# Nanobody substitutions at the surface of a peptidase A2 domain

The surface covered by this nanobody belonged to a Peptidase A2 domain-containing protein and consisted mostly of β-strands, with part of a helix and a loop alongside. The strands offered valine, isoleucine and proline side chains among charged and polar ones, while the loop carried two acidic residues and a tyrosine.

Target sequence: MRFPYQRDRSSLFGEIYRPVVEFEVHVNGGWIPIVAILDSGADITLLPKSFLDAFGFEPRKEEVKEVRGIGEGRIPVVIKTIRLRLCGVELDAKVAIALVEDVPYLLGREDIFDKFKILFFQARKEVVITPL

Starting nanobody sequence: QVQLVESGGGMVQPGGSLRLSCAASGFNFRVYPMSWVRRAPGKGPEWVSSIQGAINRTLYADSVKGRFTISRDNAKNTLYLQMNSLKPEDTALYYCAKASLGRIHDLTYWGQGTQVTVSS

A model of the two together, with the target as the first chain:
């Protein structure tokens, strides 16, 4: 499946193009489409706090971990396994859901990248994802 | 090309109501989170409210909770802000914004804004 890069704004560079992909998450018996930046530099998928409520997760203190970002302090997260569907492939994946809303939407490597061939075609401003 | 066109601003007395609209095009509106941001005279941008795409979740700044309601109509590619119990401090230029997926404050595209003026 081909995903055109999305025009975005960066505080450093003005307008840029980012590899944004659409995929689905299974919530309350239904598939809901979401978008994220496809990020090969991310160990794990990162979603903002509103997804805790959407999945019905109630985090306990002992479940909270920290994730670091460039130019950011530590981000408090909880690690949960969710059912997702990317390019027609259903899979269970561990994701980090932040306890704050102001975080990037990242689709990361853990439980996901091993299932696909991924081509970042920067010159054409598209990413191609093919199931293995 | 992303386009965002705000409307529905105007002058109202304190305690009044307005409904802002934002017509969106050039992207998959249904799946993108959207925000309202405002800029009061002589001040920087202030986040007001956000709504998720297909996940029906909304967020509000403390200063507007209980008075403002964000909503979207994905069939019409339109974002709304219902503003009730308006106060003079709500006077601002209100912008519709597409989220960058990076950070809330790094919004990718803003419209031209619609003016809201609350005065006696």
């Amino acid at each position: 499946m081909r995903f055109p890069y999305q025009r975005d704004r960066s505080s450093l560079f003005g307008e840029i193009y980012r590899p944004v992909v659409e995929f689905e998450v299974h919530v309350n018996g239904g598939w809901i489409p979401i978008v994220a930046i496809l990020d090969s530099g991310a160990d794990i998928t990162l979603l903002p706090k509103s997804f805790l409520d959407a999945f019905g997760f109630e985090p306990r203190k002992e479940e909270v971990k920290e994730v670091r970002g460039i130019g950011e302090g530590r981000i408090p997260v909880v690690i949960k396994t969710i059912r997702l569907r990317l390019c027609g492939v259903e899979l269970d994946a561990k994701v980090a859901i932040a306890l704050v809303e102001d975080v990037p939407y990242l689709l990361g490597r853990e439980d996901i990248f091993d299932k696909f061939k991924i081509l970042f075609f920067q010159a054409r401003k598209e990413v191609v994802i093919t199931p293995l | 090309q992303v386009q965002l066109v705000e409307s529905g601003g105007g002058m109202v007395q304190p305690g009044g109501s307005l409904r802002l609209s934002c017509a969106a095009s050039g992207f998959n509106f249904r799946v993108y989170p959207m925000s309202w941001v405002r800029r009061a005279p002589g001040k920087g941008p202030e986040w007001v409210s956000s709504i998720q795409g297909a996940i029906n979740r909304t967020l509000y700044a403390d200063s507007v909770k209980g008075r403002f309601t964000i909503s979207r109509d994905n069939a019409k590619n339109t974002l709304y802000l219902q503003m009730n119990s308006l106060k003079p401090e709500d006077t601002a230029l209100y912008y519709c914004a597409k989220a960058s997926l990076g950070r809330i404050h790094d919004l990718t595209y803003w419209g031209q804004g619609t003016q809201v003026t609350v005065s006696s």

Residues were numbered sequentially along each chain, without an antibody numbering scheme. All structures were modeled, and the binding effects estimated from them have not been tested by experiment.

## Step 1. Position 31 in CDR1

The first substitution was V to F at position 31, where the binder's valine lay against target E22, P33 and V35. Predicted binding improved, and F31 was carried forward.

The ring kept those neighbors and also reached target I34, so it probably covered the strand surface more fully. Other contacts shifted too: binder R57 gained a salt bridge to target D53, while binder N28 lost its hydrogen bond to target E22.

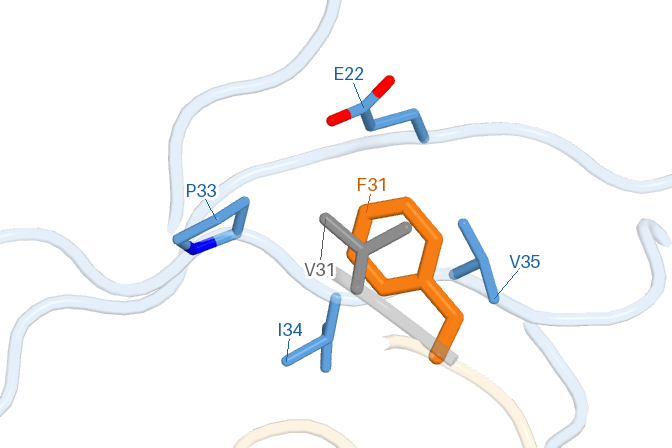
V to F at position 31, with the old side chain in gray, the new one in orange, and target E22, P33, I34 and V35 in blue. These views use one predicted model apiece and draw its polar contacts as dashes; the description keeps to bonds found in a majority of the models.

## Step 2. Position 108 in CDR3

Binder T108 hydrogen-bonded to target D8 and rested against both D8 and R9. With T to Y at position 108, the design was far less likely to bind, by the model.

The variant could not be placed reliably on the target, leaving its contacts unknown. Tyrosine may have been too long to put its hydroxyl where threonine's had been. T108 stayed.

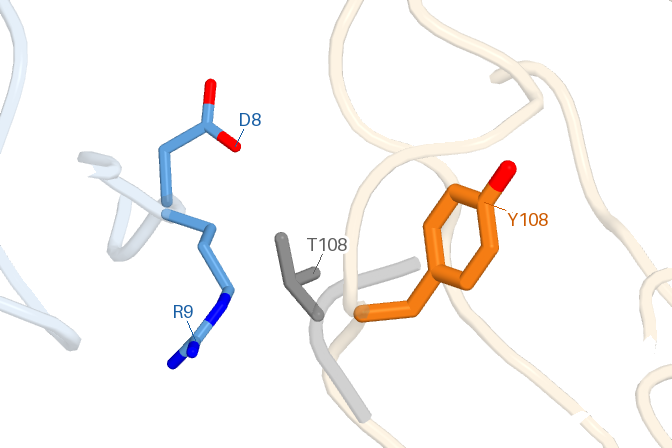
T to Y at position 108, shown with target D8 and R9.

## Step 3. Position 102 in CDR3

Next came G to L at position 102, where the binder's glycine shared a backbone hydrogen bond with target V103. The substitution improved predicted binding and joined F31 in the best design so far.

Leucine reached target R18 and I37, and binder L101 also gained contact with I37. Binder R103 shifted from target V103 and P104 to D102. Burying nonpolar surface where glycine offered no side chain was the likely benefit.

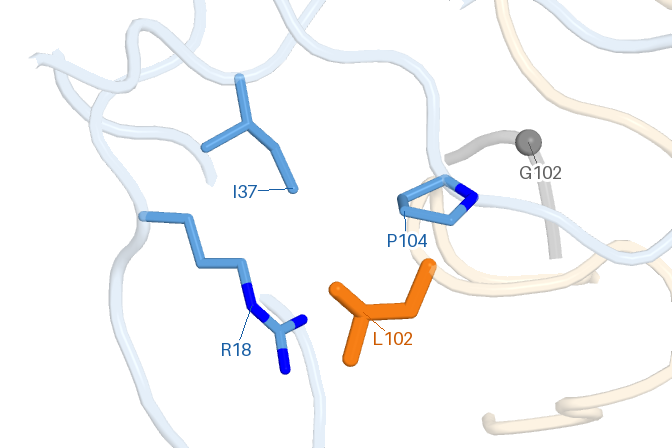
G to L at position 102 near target R18, I37 and P104, with the old binder overlaid on the new pose.

## Step 4. Position 108 in CDR3

The substitution T to N at position 108 replaced the threonine that touched target D8 and R9 and hydrogen-bonded to D8. Predicted binding fell sharply, so threonine was retained.

Asparagine still bonded to D8 and touched R9, but fitted less closely against D8. Binder Y32 lost its hydrogen bond to target Q6, and binder K98 its salt bridge to target D8. Threonine's compact, branched shape seemed to matter beyond its hydrogen bond.

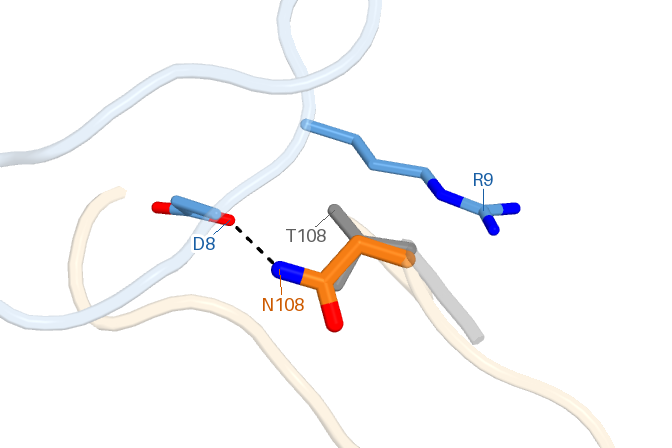
T to N at position 108, beside target D8 and R9.

## Step 5. Position 103 in CDR3

Binder R103 lay along target D102 and formed a salt bridge with it. Changing R to Y at position 103 greatly reduced predicted binding, and arginine stayed.

Tyrosine spread across target D102, V103 and P104 but had no positive charge to offer. Wider contact apparently could not replace charge pairing with this acidic loop.

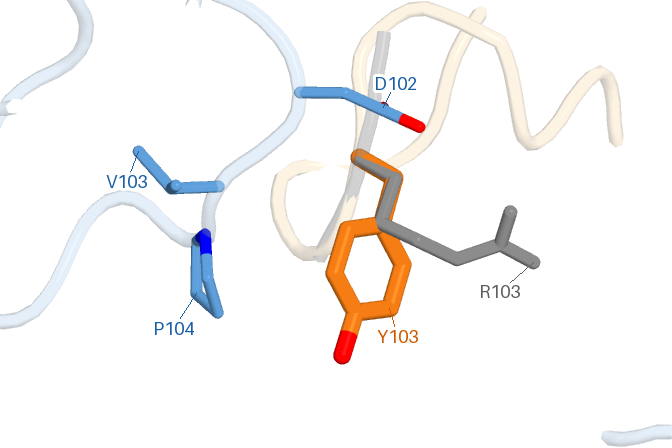
R to Y at position 103, with target D102, V103 and P104.

## Step 6. Position 31 in CDR1

This step made the substitution F to M at position 31, where the ring covered target E22, P33, I34 and V35. The model rated the variant much less likely to bind, and F31 was kept.

Methionine touched the same residues, but binder K98 lost its salt bridge to target D8, and binder I104 and H105 lost contacts with target D102. A rigid ring may have seated the nanobody better than a flexible chain, though the local contacts alone did not explain the loss.

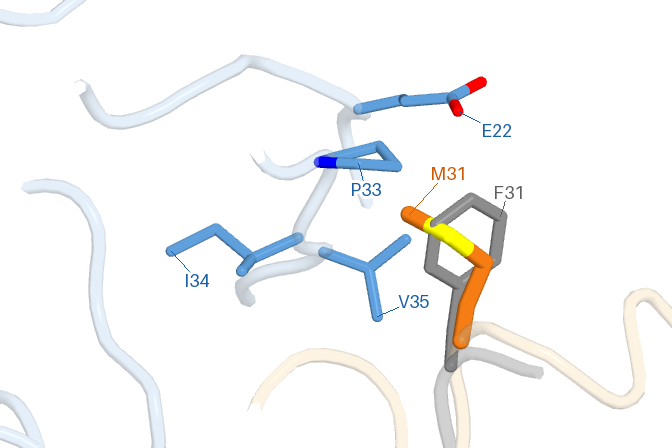
F to M at position 31, with target E22, P33, I34 and V35.

## Step 7. Position 32 in CDR1

Binder Y32 leaned on target Q6 and hydrogen-bonded to it. After Y to Q at position 32, predicted binding was strongly reduced.

No dependable arrangement of the complex emerged. Glutamine can also form hydrogen bonds, so the reach or flat ring of tyrosine may have been what it lacked. Y32 remained.

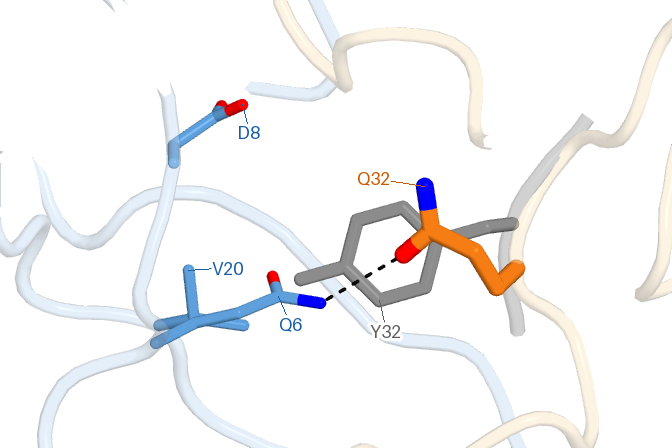
Y to Q at position 32, shown with target Q6, D8 and V20.

## Step 8. Position 59 in CDR2

The substitution L to I at position 59 altered a side chain in contact with target E101. Predicted binding was essentially unchanged, and the best design so far kept leucine.

Isoleucine only grazed E101. Loosening this contact had little effect, which suggested that it contributed little.

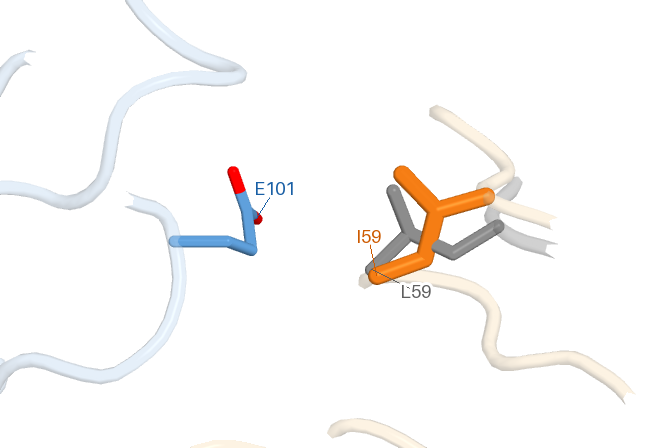
L to I at position 59, next to target E101.

## Step 9. Position 109 in CDR3

Binder Y109 rested against target D8 and R9, and Y to F at position 109 removed its hydroxyl. The design became less likely to bind, by the model, so tyrosine stayed.

Phenylalanine held the same contacts, but the hydrogen bond from binder Y32 to target Q6 disappeared. The hydroxyl may have suited these polar surroundings, although it had no identified bonding partner.

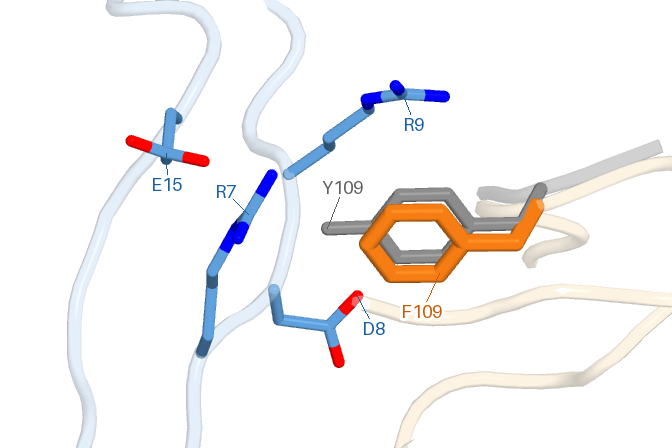
Y to F at position 109, with target R7, D8, R9 and E15.

## Step 10. Position 103 in CDR3

Substituting R to D at position 103 reversed the charge of the residue paired with target D102. A large reduction in predicted binding followed, and R103 was retained.

Aspartate sat close to the equally negative D102, making repulsion a likely cause. Binder N28 gained a hydrogen bond to target E22, but binder Y32 and K98 lost their polar links to target Q6 and D8, respectively.

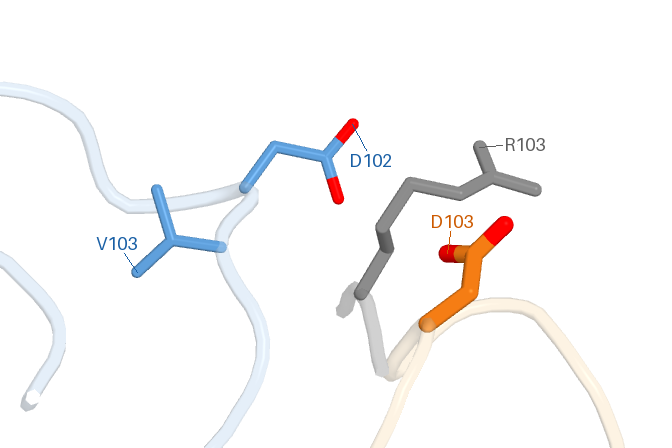
R to D at position 103, with target D102 and V103.

## Step 11. Position 102 in CDR3

Binder L102 nestled against target R18 and I37. With L to Y at position 102, predicted binding was reduced, and leucine stayed.

Tyrosine kept both partners and added target P104, so lost contact did not explain the result. The site may have accommodated an aliphatic side chain more comfortably than a larger ring with a polar tip.

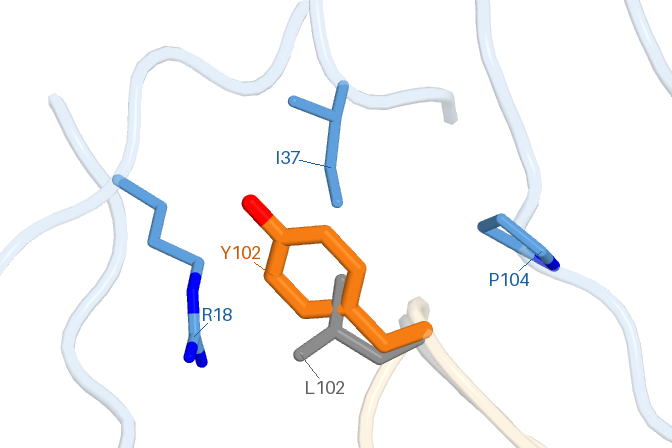
L to Y at position 102, among target R18, I37 and P104.

## Step 12. Position 109 in CDR3

The substitution Y to D at position 109 replaced the ring lying against target D8 and R9. By the model, binding became far less likely, and Y109 was kept.

Aspartate found no consistent partner on the target. Binder F31 also lost contact with target P33 and I34, and binder Y32 lost its bond to target Q6. The ring therefore seemed to help position the wider interface.

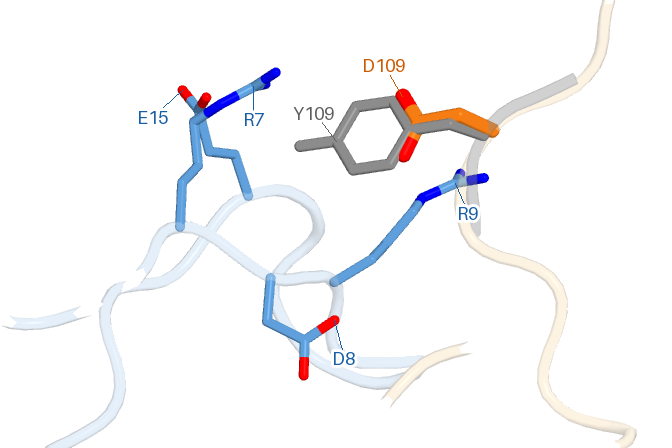
Y to D at position 109, with target R7, D8, R9 and E15.

## Step 13. Position 57 in CDR2

Binder R57 touched target S50 and D53, forming a salt bridge with the latter. Changing R to E at position 57 left predicted binding about the same, and arginine stayed in the best design so far.

Glutamate still met S50 but brought a negative charge near D53. Tolerance of this reversal suggested that the salt bridge gave little net benefit, unlike the one at binder position 103.

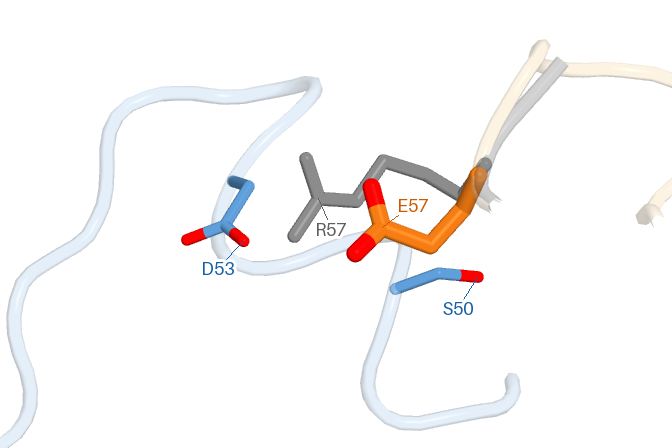
R to E at position 57, beside target S50 and D53.

## Step 14. Position 55 in CDR2

Binder I55 sat against the target helix at S50, F51 and A54. The substitution I to G at position 55 reduced predicted binding severely and was not kept.

Glycine made no lasting contact with the target. Binder A54 and L102 picked up contacts, but binder F31, Q52 and K98 lost some. Uncovering a hydrophobic patch was the probable cost, perhaps compounded by a more flexible CDR2.

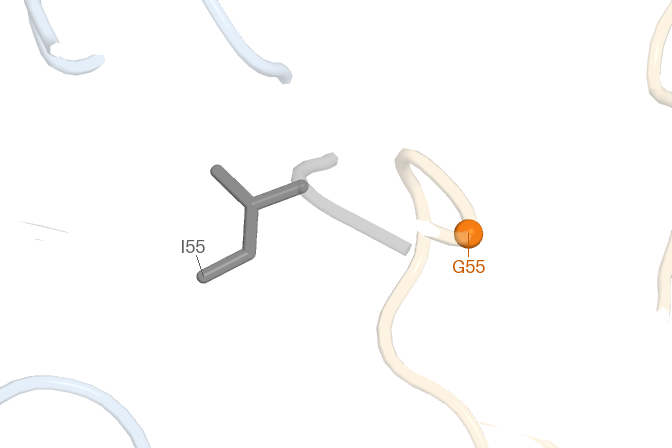
I to G at position 55, with the old binder overlaid on the new pose.

## Step 15. Position 52 in CDR2

The substitution Q to T at position 52 replaced a glutamine that hydrogen-bonded to target E101 and Y105. The model rated this design more likely to bind, and T52 was carried forward.

Threonine only brushed target S50, E101 and Y105, so the contacts did not explain the gain. Possibly glutamine's bonds had not repaid the cost of immobilizing a long polar side chain and stripping away its water.

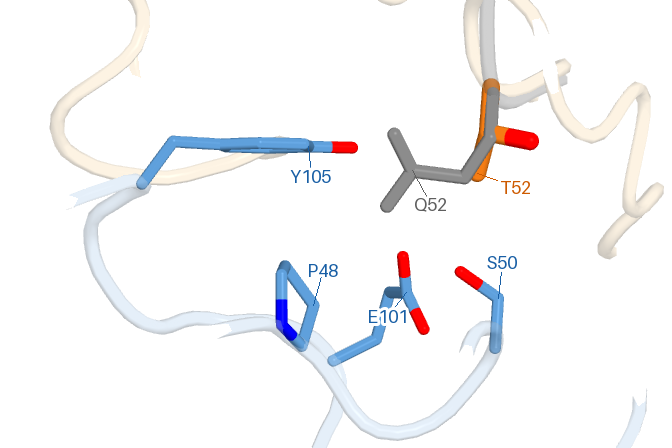
Q to T at position 52, with target P48, S50, E101 and Y105.

## Step 16. Position 57 in CDR2

In the best design so far, binder R57 touched target S50 and paired with target D53, while lying near the positive target K49. With R to A at position 57, predicted binding improved, and alanine was adopted.

Alanine made only glancing contact with S50. Arginine had faced a like charge in K49, and glutamate one in D53, so a small neutral residue may have helped by avoiding both conflicts.

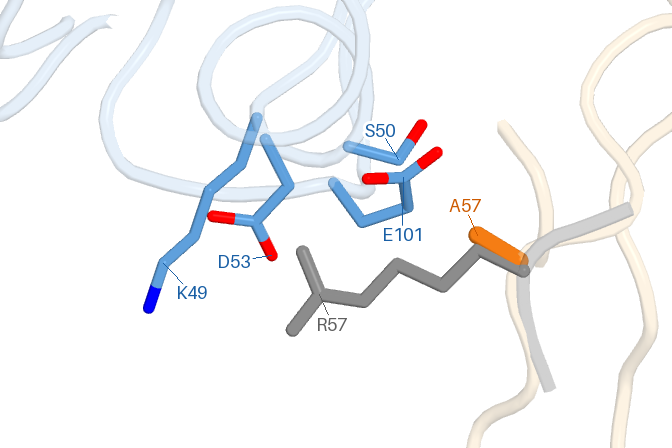
R to A at position 57, with target K49, S50, D53 and E101.

## Step 17. Position 103 in CDR3

Binder R103 still held its salt bridge to target D102 when R to E at position 103 was tried. Predicted binding was reduced, and arginine remained.

Glutamate stayed against D102, putting two negative charges together, and binder L102 lost contact with target I37. Together with the tyrosine and aspartate variants, this pointed to a preference for positive charge here.

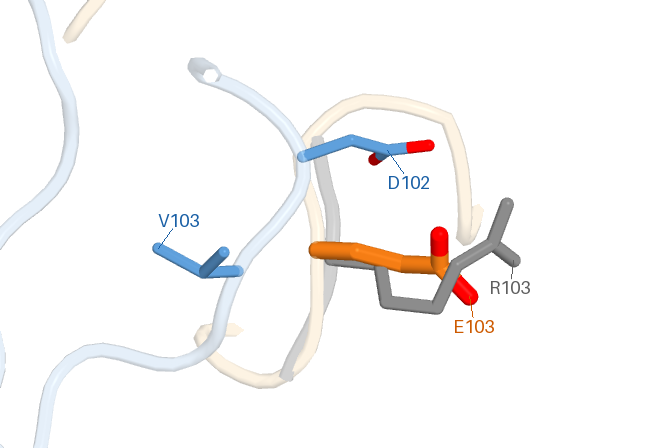
R to E at position 103, beside target D102 and V103.

## Step 18. Position 109 in CDR3

The substitution Y to D at position 109 was repeated in the binder now carrying T52 and A57, where tyrosine still lay against target D8 and R9. Predicted binding again dropped steeply, and Y109 stayed.

This time aspartate formed a salt bridge with target R7, and binder T108 gained a backbone hydrogen bond to target R9. However, binder Y32 lost its hold on target Q6. The new polar links apparently could not make up for the missing ring.

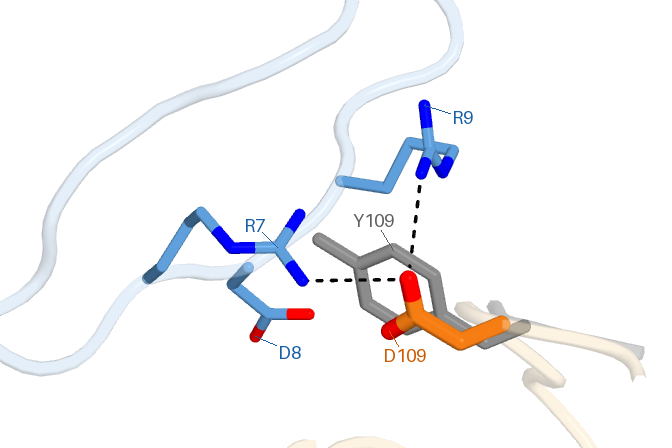
Y to D at position 109, with target R7, D8 and R9.

## The best design overall

The design from step 16 ranked highest. It combined V to F at position 31, Q to T at position 52, R to A at position 57 and G to L at position 102. Its predicted binding was greatly improved over the start, and its interface was modeled with confidence.

Final nanobody sequence: QVQLVESGGGMVQPGGSLRLSCAASGFNFRFYPMSWVRRAPGKGPEWVSSITGAINATLYADSVKGRFTISRDNAKNTLYLQMNSLKPEDTALYYCAKASLLRIHDLTYWGQGTQVTVSS

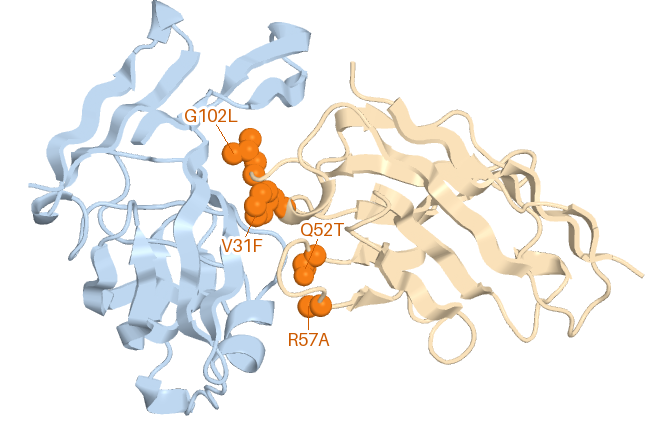
The whole final complex, with the target in pale blue, the binder in pale orange, and side chains that differ from the start as orange spheres.

## What this target wanted from a binder

The predictions favored well-fitted hydrophobic side chains on the binder: phenylalanine at 31 over target P33 to V35, isoleucine at 55 against the helix, and leucine at 102 beside target R18 and I37. Binder L101 also lay across the strands and shared a backbone hydrogen bond with target Y105, though it was never varied.

At the polar patches, they favored a positive arginine at binder position 103 opposite target D102, a compact threonine at 108 bonded to target D8, and tyrosines at 32 and 109 against target Q6, D8 and R9. Small, uncharged residues were preferred at binder positions 52 and 57, even at the cost of hydrogen bonds or a salt bridge, while 59 accepted leucine or isoleucine.

By the model, the things to avoid were acidic residues at 103 or 109, tyrosine at 102 or 103, larger side chains at 108, and loss of the rings at 31 and 32, the hydroxyl at 109 or the side chain at 55. Touching more of the target did not reliably improve predicted binding when shape or charge suited the site less well.